Improving a minibinder against a SpoOB helical domain

The target is a SpoOB alpha-helical domain-containing protein from Paenisporosarcina, and the sequence used may be just one domain of it. The site is almost entirely helical, with hydrophobic residues set among polar and charged ones. Every structure and outcome here is computed, and nothing has been measured.

Target sequence: MTEKTFSINEALRFARHDFLNQLQLIKMNIDLARLEDAKAAIDHYSTEAKAFYELSKMDLPRTTEWLQTANWRFPGFQVSISSNIESDCNLLLDEQVQDVLEQTTKLLHEQLNPYTEQLLHIHIVCNPTTFKLTFDANGEWEPIQQELSKESQVSLTHECKTTKNWRFHIEESKEG

Starting binder, 68 residues: QVLPLFSYMRFFSLLLENLKRPIEKLEKNEDDGKISEEQRKENKKNIFKYLQRLFLQMEEKFLKAEKQ

The predicted pose of the binder on its target:
């Protein structure tokens, strides 16, 4: 049917719920005198939040929204982000990068083994001469034979595609 | 002023970082045994008061964003 999108208010509501749960976990660990666990949770959650808010440096609004909401739209995955963003990215790539992310993650989510942990790590490099997004999924799923829709402004390079790991990167296409 | 979602994530990250030092301080005193049990309980109580204040601040910011 229609793709699920989030209004800004829905996204804020999910974020609020997550933040409150994280604070409660930290409080619980302190209350139980598990201070090392409390510190680890703080480090994990603060690093995660920082990774997501730094995505704004890209100026790719559709891709940023996709990344920021992915954990709530694909609950079968734990999505993590890392980046080295030194500049605005090429805005012309925005829709096609988002389309690739949606197609690949949706295929994985439909085929995943619900009894295993599914991890998706996305790393983004963006500077004046380079855009590169690395998609690295680890878990267990049925074989994925569906072809992705071709995109004209981005190219995909697959590094690994098995039933336990799907890793590729997205780069700006070099057109002649 | 309406804060975008990424600004809320930045604010949350900064608030969490402010918890590190009090927790490290409590952890360090527990290992060293330099403070009384009464002061140790007071330090822990102060951390919980700070967490409660953070909770209220986050709720207030989210309510403002929803109204914008």
């Amino acid at each position: 049917m229609t793709e699920k999108t989030f209004s800004i208010n829905e996204a804020l509501r999910f974020a609020r719920h997550d933040f409150l749960n994280q604070l409660q976990l930290i409080k619980m660990n302190i209350d139980l005198a598990r201070l090392e666990d409390a510190k680890a949770a703080i480090d994990h959650y603060s690093t995660e939040a920082k990774a997501f808010y730094e995505l704004s440096k890209m100026d790719l609004p559709r891709t940023t929204e996709w990344l920021q909401t992915a954990n709530w739209r694909f609950p079968g995955f734990q999505v993590s982000i890392s980046s080295n963003i030194e500049s605005d990215c090429n805005l012309l790539l925005d829709e096609q990068v988002q389309d690739v992310l949606e197609q690949t993650t949706k295929l994985l989510h439909e085929q995943l083994n619900p009894y295993t942990e599914q991890l998706l790590h996305i790393h983004i490099v963006c500077n004046p001469t380079t855009f590169k997004l690395t998609f690295d999924a680890n878990g267990e799923w049925e074989p994925i034979q569906q072809e992705l829709s071709k995109e004209s402004q981005v190219s995909l390079t697959h590094e690994c595609k098995t039933t336990k790991n799907w890793r590729f990167h997205i780069e700006e296409s070099k057109e002649g | 002023q309406v804060l975008p979602l990424f600004s809320y994530m930045r604010f949350f990250s900064l608030l969490l970082e402010n918890l590190k030092r009090p927790i490290e301080k409590l952890e360090k005193n527990e290992d060293d045994g330099k403070i009384s049990e009464e002061q140790r309980k007071e330090n822990k109580k102060n951390i919980f008061k700070y967490l409660q204040r953070l909770f209220l601040q986050m709720e207030e910011k989210f309510l403002k964003a929803e109204k914008q």

The binder meets the target with two helices. A script chooses the mutations, and each candidate is built from and compared with the parent, the best design so far. Mutated positions always belong to the binder.

We begin with F to Y at position 62. With this installed, the binder is predicted to prove far superior, and it becomes the parent. In the second helix, phenylalanine lay against the target's L12, A15, R16 and F19. Tyrosine keeps L12 and R16 but trades the other two for R13. A ring with a polar tip plausibly suits this arginine-lined edge.

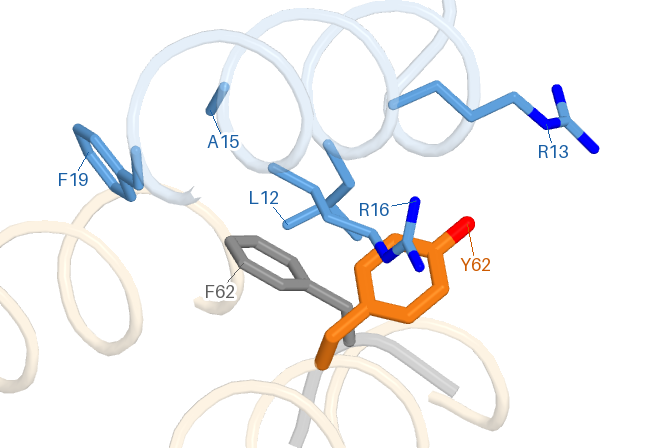
F to Y at position 62, with the old side chain gray, the new one orange, and target L12, R13, A15, R16 and F19 blue. These views use one predicted model apiece and draw its polar contacts as dashes; only those that persist from model to model count as bonds in the text.

E to V at position 66: predicted binding improves over the parent, and the mutation is kept. Near the end of the second helix, glutamate only grazed the target's N9 and L12, whereas valine settles against N9. A compact nonpolar group may be easier to shelter here than a charge.

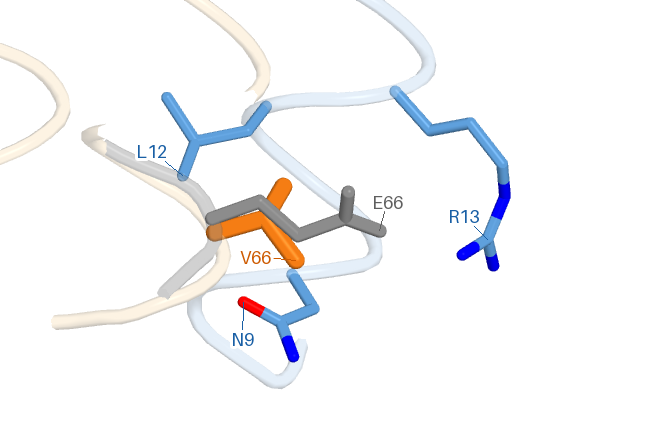
E to V at position 66, with target N9, L12 and R13.

The candidate with M to Q at position 9, K to R at 44 and Q to E at 52 is modelled as an improved binder, and all three carry forward. Q9 retains methionine's contacts with the target's F19, F52 and Y53, while its amide adds a hydrogen bond to Q68. Position 44 moves its hydrogen bond from the backbone of target D31 to that of I30, and position 52 has no lasting contact either way. The added bond may help, but no mutation can be credited alone.

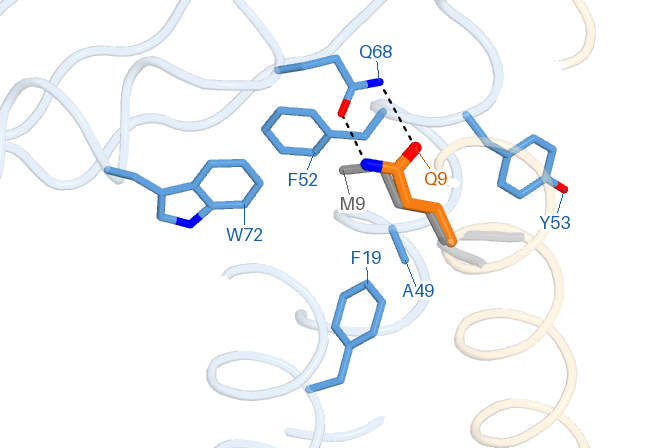
M to Q at position 9, with target F19, F52, Y53 and Q68.

With R to Y at position 10 installed, the binder is expected to be far inferior. Both side chains rest on the target's Y53, so the direct contact explains little. Nearby, binder Y8 and Q9 lose target F19, and Q9 also loses Y53, suggesting that the first helix sits differently.

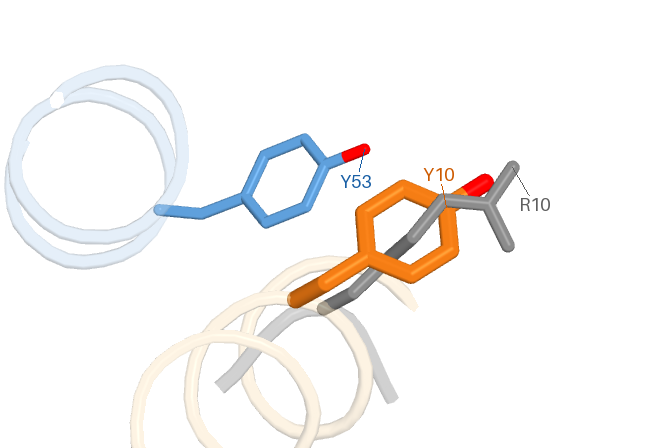
R to Y at position 10, with target Y53.

P to T at position 4, R to S at 10 and E to D at 27: predicted binding deteriorates sharply. T4 adds target L12 to its contact with I8, S10 still meets Y53, and D27 preserves the salt bridge to K39. Elsewhere, binder L5 leaves target L12 and binder Q9 leaves Y53. Keeping the local contacts is evidently no guarantee, and the responsible mutation is unclear.

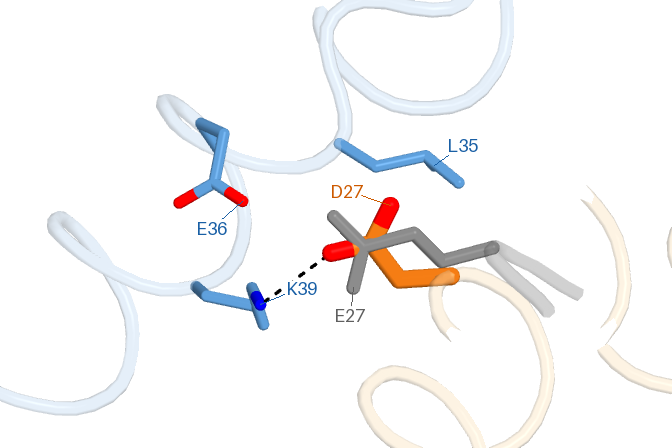
E to D at position 27, with target L35, E36 and K39.

The candidate with Q to R at position 9, E to K at 24 and L to E at 26 behaves in the model as a severely compromised binder. R9 hydrogen-bonds to the target's Q68 but gives up F19 and Y53. K24 loses a faint contact with target K39, and E26 scarcely reaches target L35, where leucine had rested. Placing charges beside hydrophobic surfaces is a plausible cost.

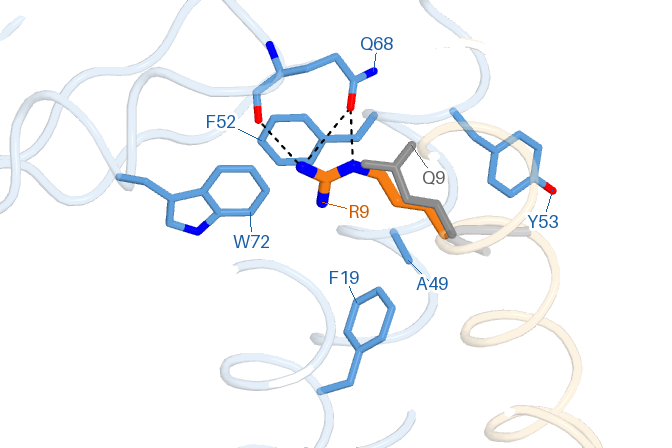
Q to R at position 9, with target F19, F52, Y53 and Q68.

With F to L at position 6 installed, the binder is predicted to be much weaker. Phenylalanine spanned the target's Y53, S56 and T64. Leucine exchanges T64 for Q68, and binder Q9 loses target F19 and Y53. A broad, flat ring seems to seat this end of the first helix better than a smaller branched chain.

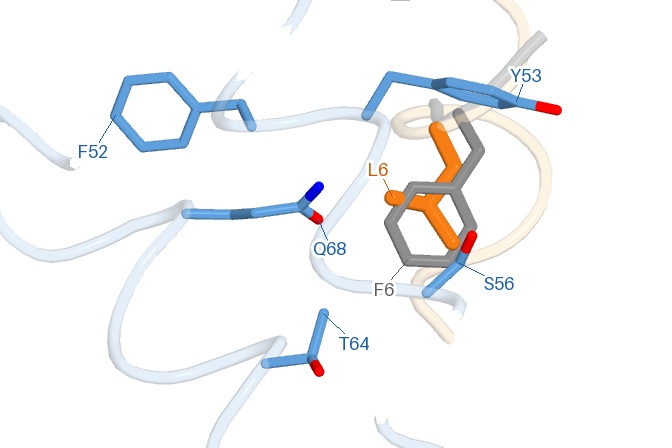
F to L at position 6, with target Y53, S56, T64 and Q68.

P to E at position 4: computed binding declines relative to the parent. Proline, near the start of the first helix, sat against the target's I8, while glutamate merely brushes I8 and L12. A flexible, charged chain is probably a poorer cover for these nonpolar residues.

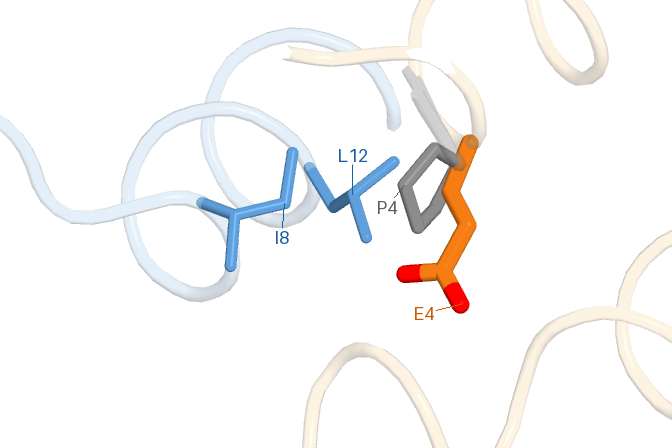
P to E at position 4, with target I8 and L12.

The candidate with F to L at position 6, I to V at 47 and Y to H at 62 is modelled as a greatly compromised binder. L6 again loses the target's T64, H62 loses R13, and position 47 stays at the fringe of I30. Since the position 6 mutation caused a large predicted loss alone, we learn little about the other two.

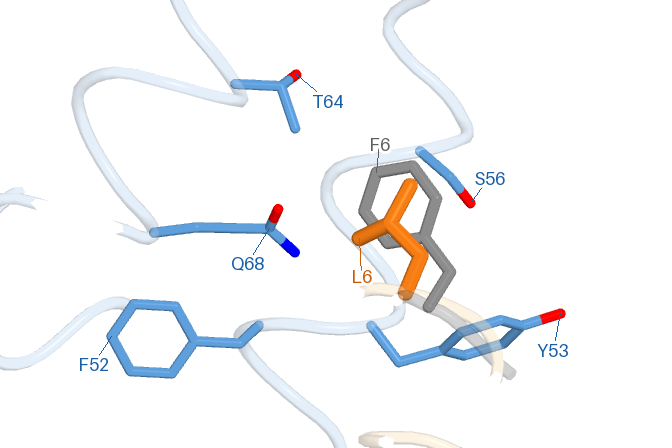
F to L at position 6, with target Y53, S56, T64 and Q68.

With Y to L at position 8, R to I at 44 and V to Y at 66 installed, the binder is expected to prove inferior. Y8 covered the target's L12, A15, R16 and F19, but leucine reaches only F19. I44 touches target I30 without arginine's hydrogen bond, and Y66 meets target I8. The whole binder also shifts, making any single cause hard to assign.

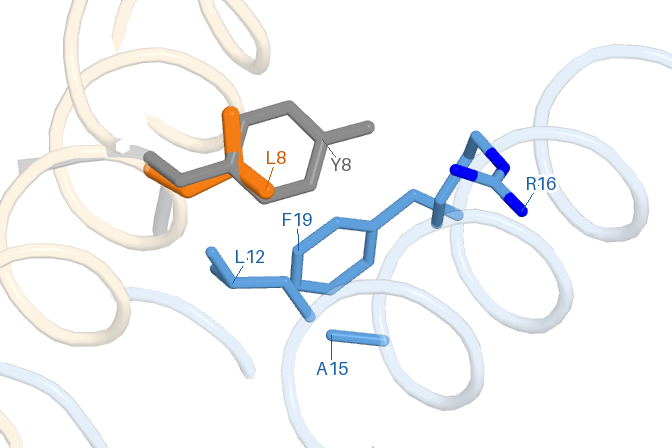
Y to L at position 8, with target L12, A15, R16 and F19.

V to M at position 2, K to Y at 20 and I to V at 23: predicted binding improves, giving a new parent. M2 reaches the target's Q68, where valine had no stable partner. Y20 gives up lysine's salt bridge with target D43 and lies across K39, I42 and D43, while V23 keeps I30, K39 and I42. Wider surface contact may outweigh an exposed ion pair, although these mutations are only tested together.

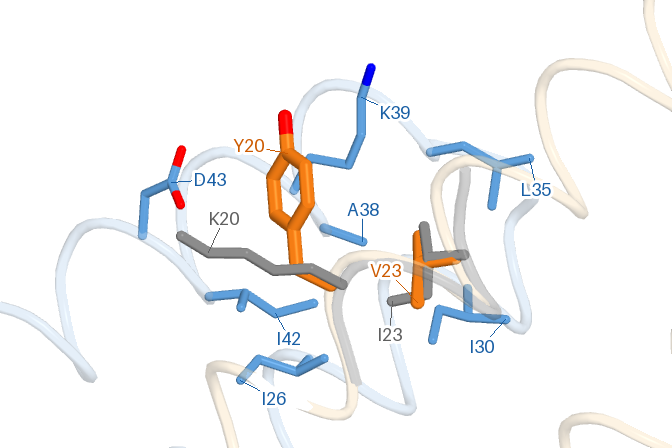
K to Y at position 20 and I to V at 23, with target I30, K39, I42 and D43.

The candidate with F to W at position 48 behaves computationally as a much poorer binder. In the second helix, phenylalanine fitted against the target's K27, I30 and D31, but tryptophan keeps only K27. Binder V23 loses target I30, and binder R44 loses its hydrogen bond there. The larger ring probably does not fit the space.

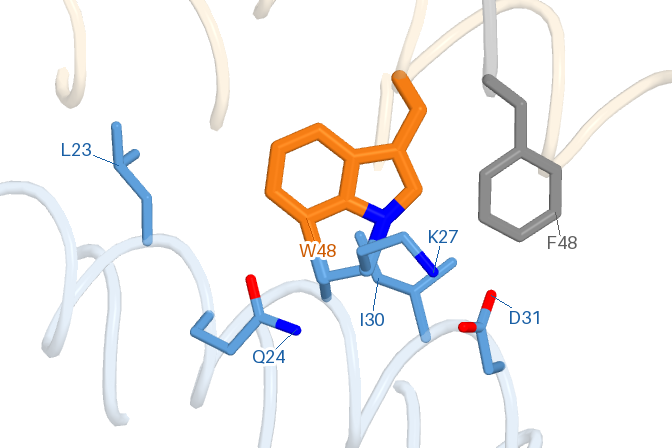
F to W at position 48, with target K27, I30 and D31.

With S to F at position 13 installed, the binder is predicted to be about equivalent, so the parent stays. Serine hydrogen-bonded to the backbone of target S46 and touched A49, K50 and Y53. Phenylalanine lies against S46, K50 and Y53, while binder E17 picks up a hydrogen bond to S46. The gains and losses appear to balance.

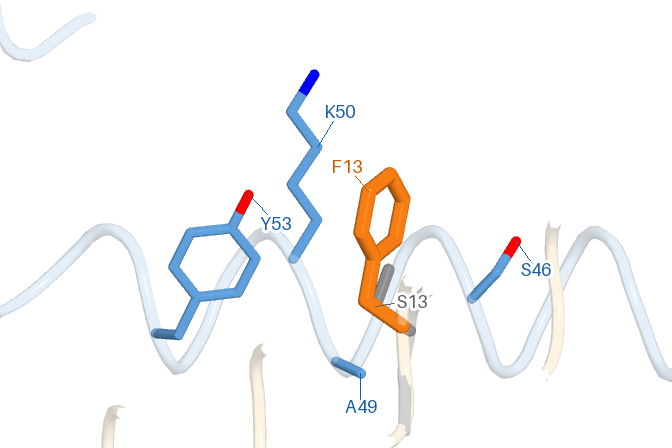
S to F at position 13, with target S46, A49, K50 and Y53.

R to Y at position 10, E to M at 27 and F to M at 55: modelled binding falls below the parent's. Y10 stays on the target's Y53. M27 removes a like-charge pairing with target E36 but also the salt bridge to K39, and M55 keeps target L23 and Q24 while losing L20. Tyrosine at 10 was already unfavorable in an earlier parent, so the other mutations need not be at fault.

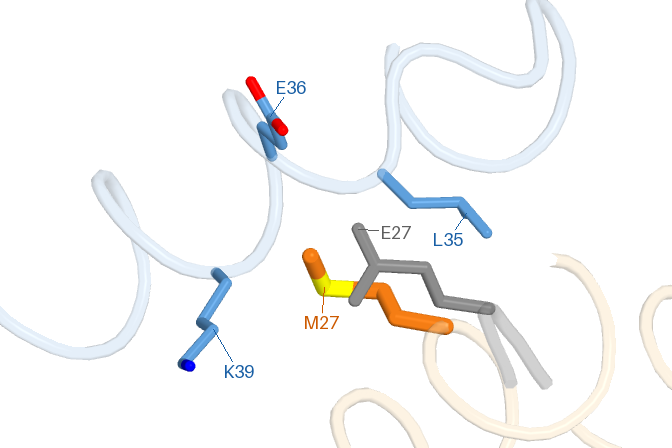
E to M at position 27, with target L35, E36 and K39.

The candidate with R to Y at position 10, S to F at 13 and L to V at 51 is predicted to be a badly compromised binder. Y10 and F13 both meet the target's Y53, and position 51 moves from target K27 to L23. Because F13 was roughly neutral alone, suspicion falls on Y10, though the shorter V51 or crowding between rings could contribute.

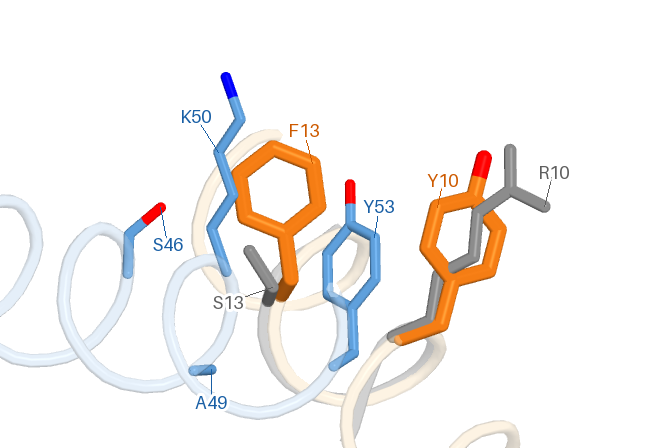
S to F at position 13 and R to Y at 10, with target S46, A49, K50 and Y53.

With Q to H at position 1 installed, the binder is expected to be roughly equivalent, and the parent is retained. Either residue only skims the target's I8 from the binder's loop tip, which likely leaves little to gain or lose.

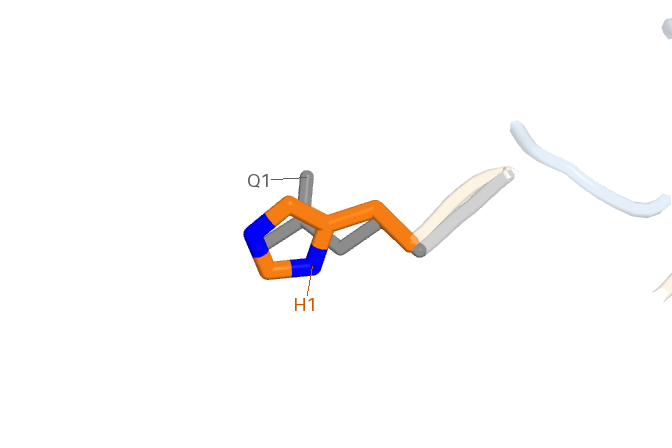
Q to H at position 1, with no target residue close enough to be drawn.

R to A at position 10, F to N at 12 and E to Y at 24: predicted binding drops steeply. A10 still touches the target's Y53, but N12 loses Q22 and Y24 loses K39. Binder Y8 and Q9 also leave target F19. Removing the ring at 12 may loosen this central patch, though the accompanying mutations blur the cause.

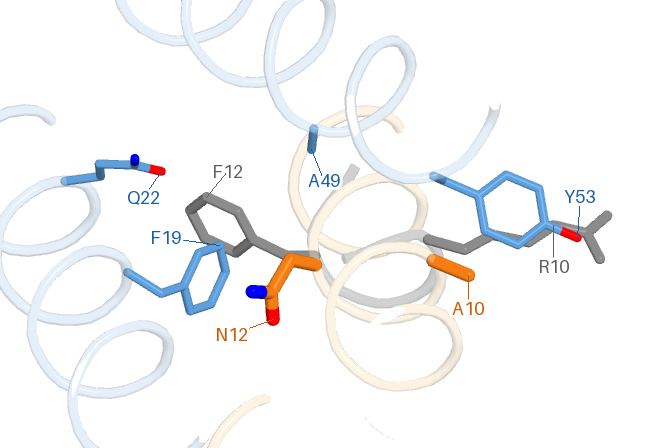
F to N at position 12 and R to A at 10, with target F19, Q22, A49 and Y53.

The candidate with F to Q at position 12 is modelled as a far weaker binder. Like asparagine, glutamine retains the target's F19 but loses Q22, and binder S13 forfeits its hydrogen bond to target S46. This isolated mutation suggests that a polar amide cannot replace a hydrophobic ring beside F19.

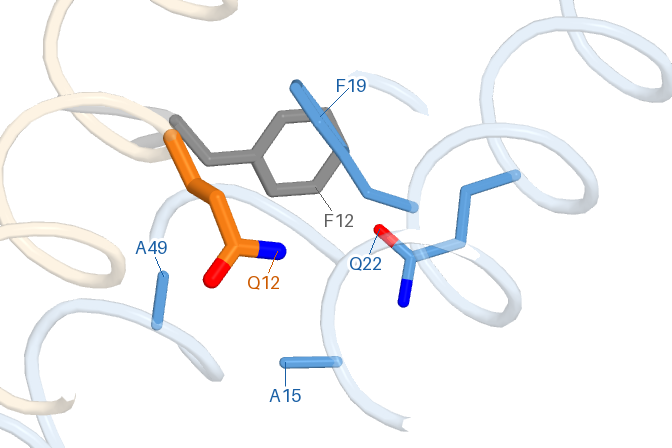
F to Q at position 12, with target A15, F19, Q22 and A49.

The best design overall carries M2, Q9, Y20, V23, R44, E52, Y62 and V66 as its mutations. It is predicted to bind far better than the start, with a confidently modelled interface.

Final binder: QMLPLFSYQRFFSLLLENLYRPVEKLEKNEDDGKISEEQRKENRKNIFKYLERLFLQMEEKYLKAVKQ

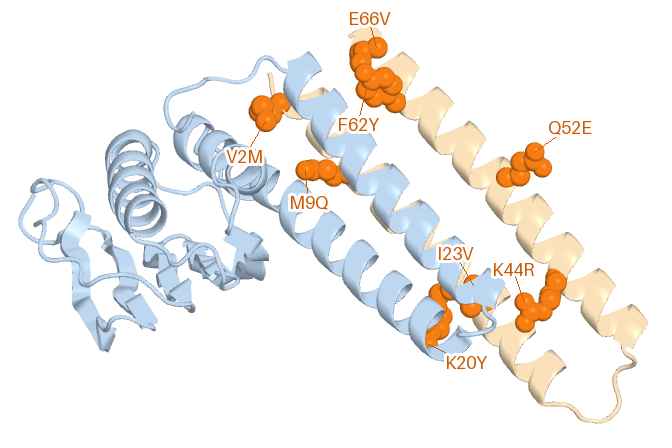
The final complex, with the target pale blue, the binder pale orange, and side chains that differ from the start as orange spheres.

For this target, the predictions favor aromatic rings of the right size at the binder's main contacts: F6 against target Y53 and T64, F12 against F19 and Q22, F48 against K27 and I30, and Y62 against L12, R13 and R16. At the edges, they favor proline at 4 and valine at 66 over glutamate. They also favor keeping R10, since every candidate replacing it fares worse, although its contact with target Y53 does not explain why.

Support for an uncharged hydrogen-bonding residue at 9, tyrosine at 8 and 20, and arginine at 44 comes only from combined mutations. Positions 1 and 13 tolerate the substitutions tried. The predictions argue against shrinking the ring at 6 to leucine, making 12 polar or enlarging 48 to tryptophan, and they suggest caution with new charges beside the target's hydrophobic patches.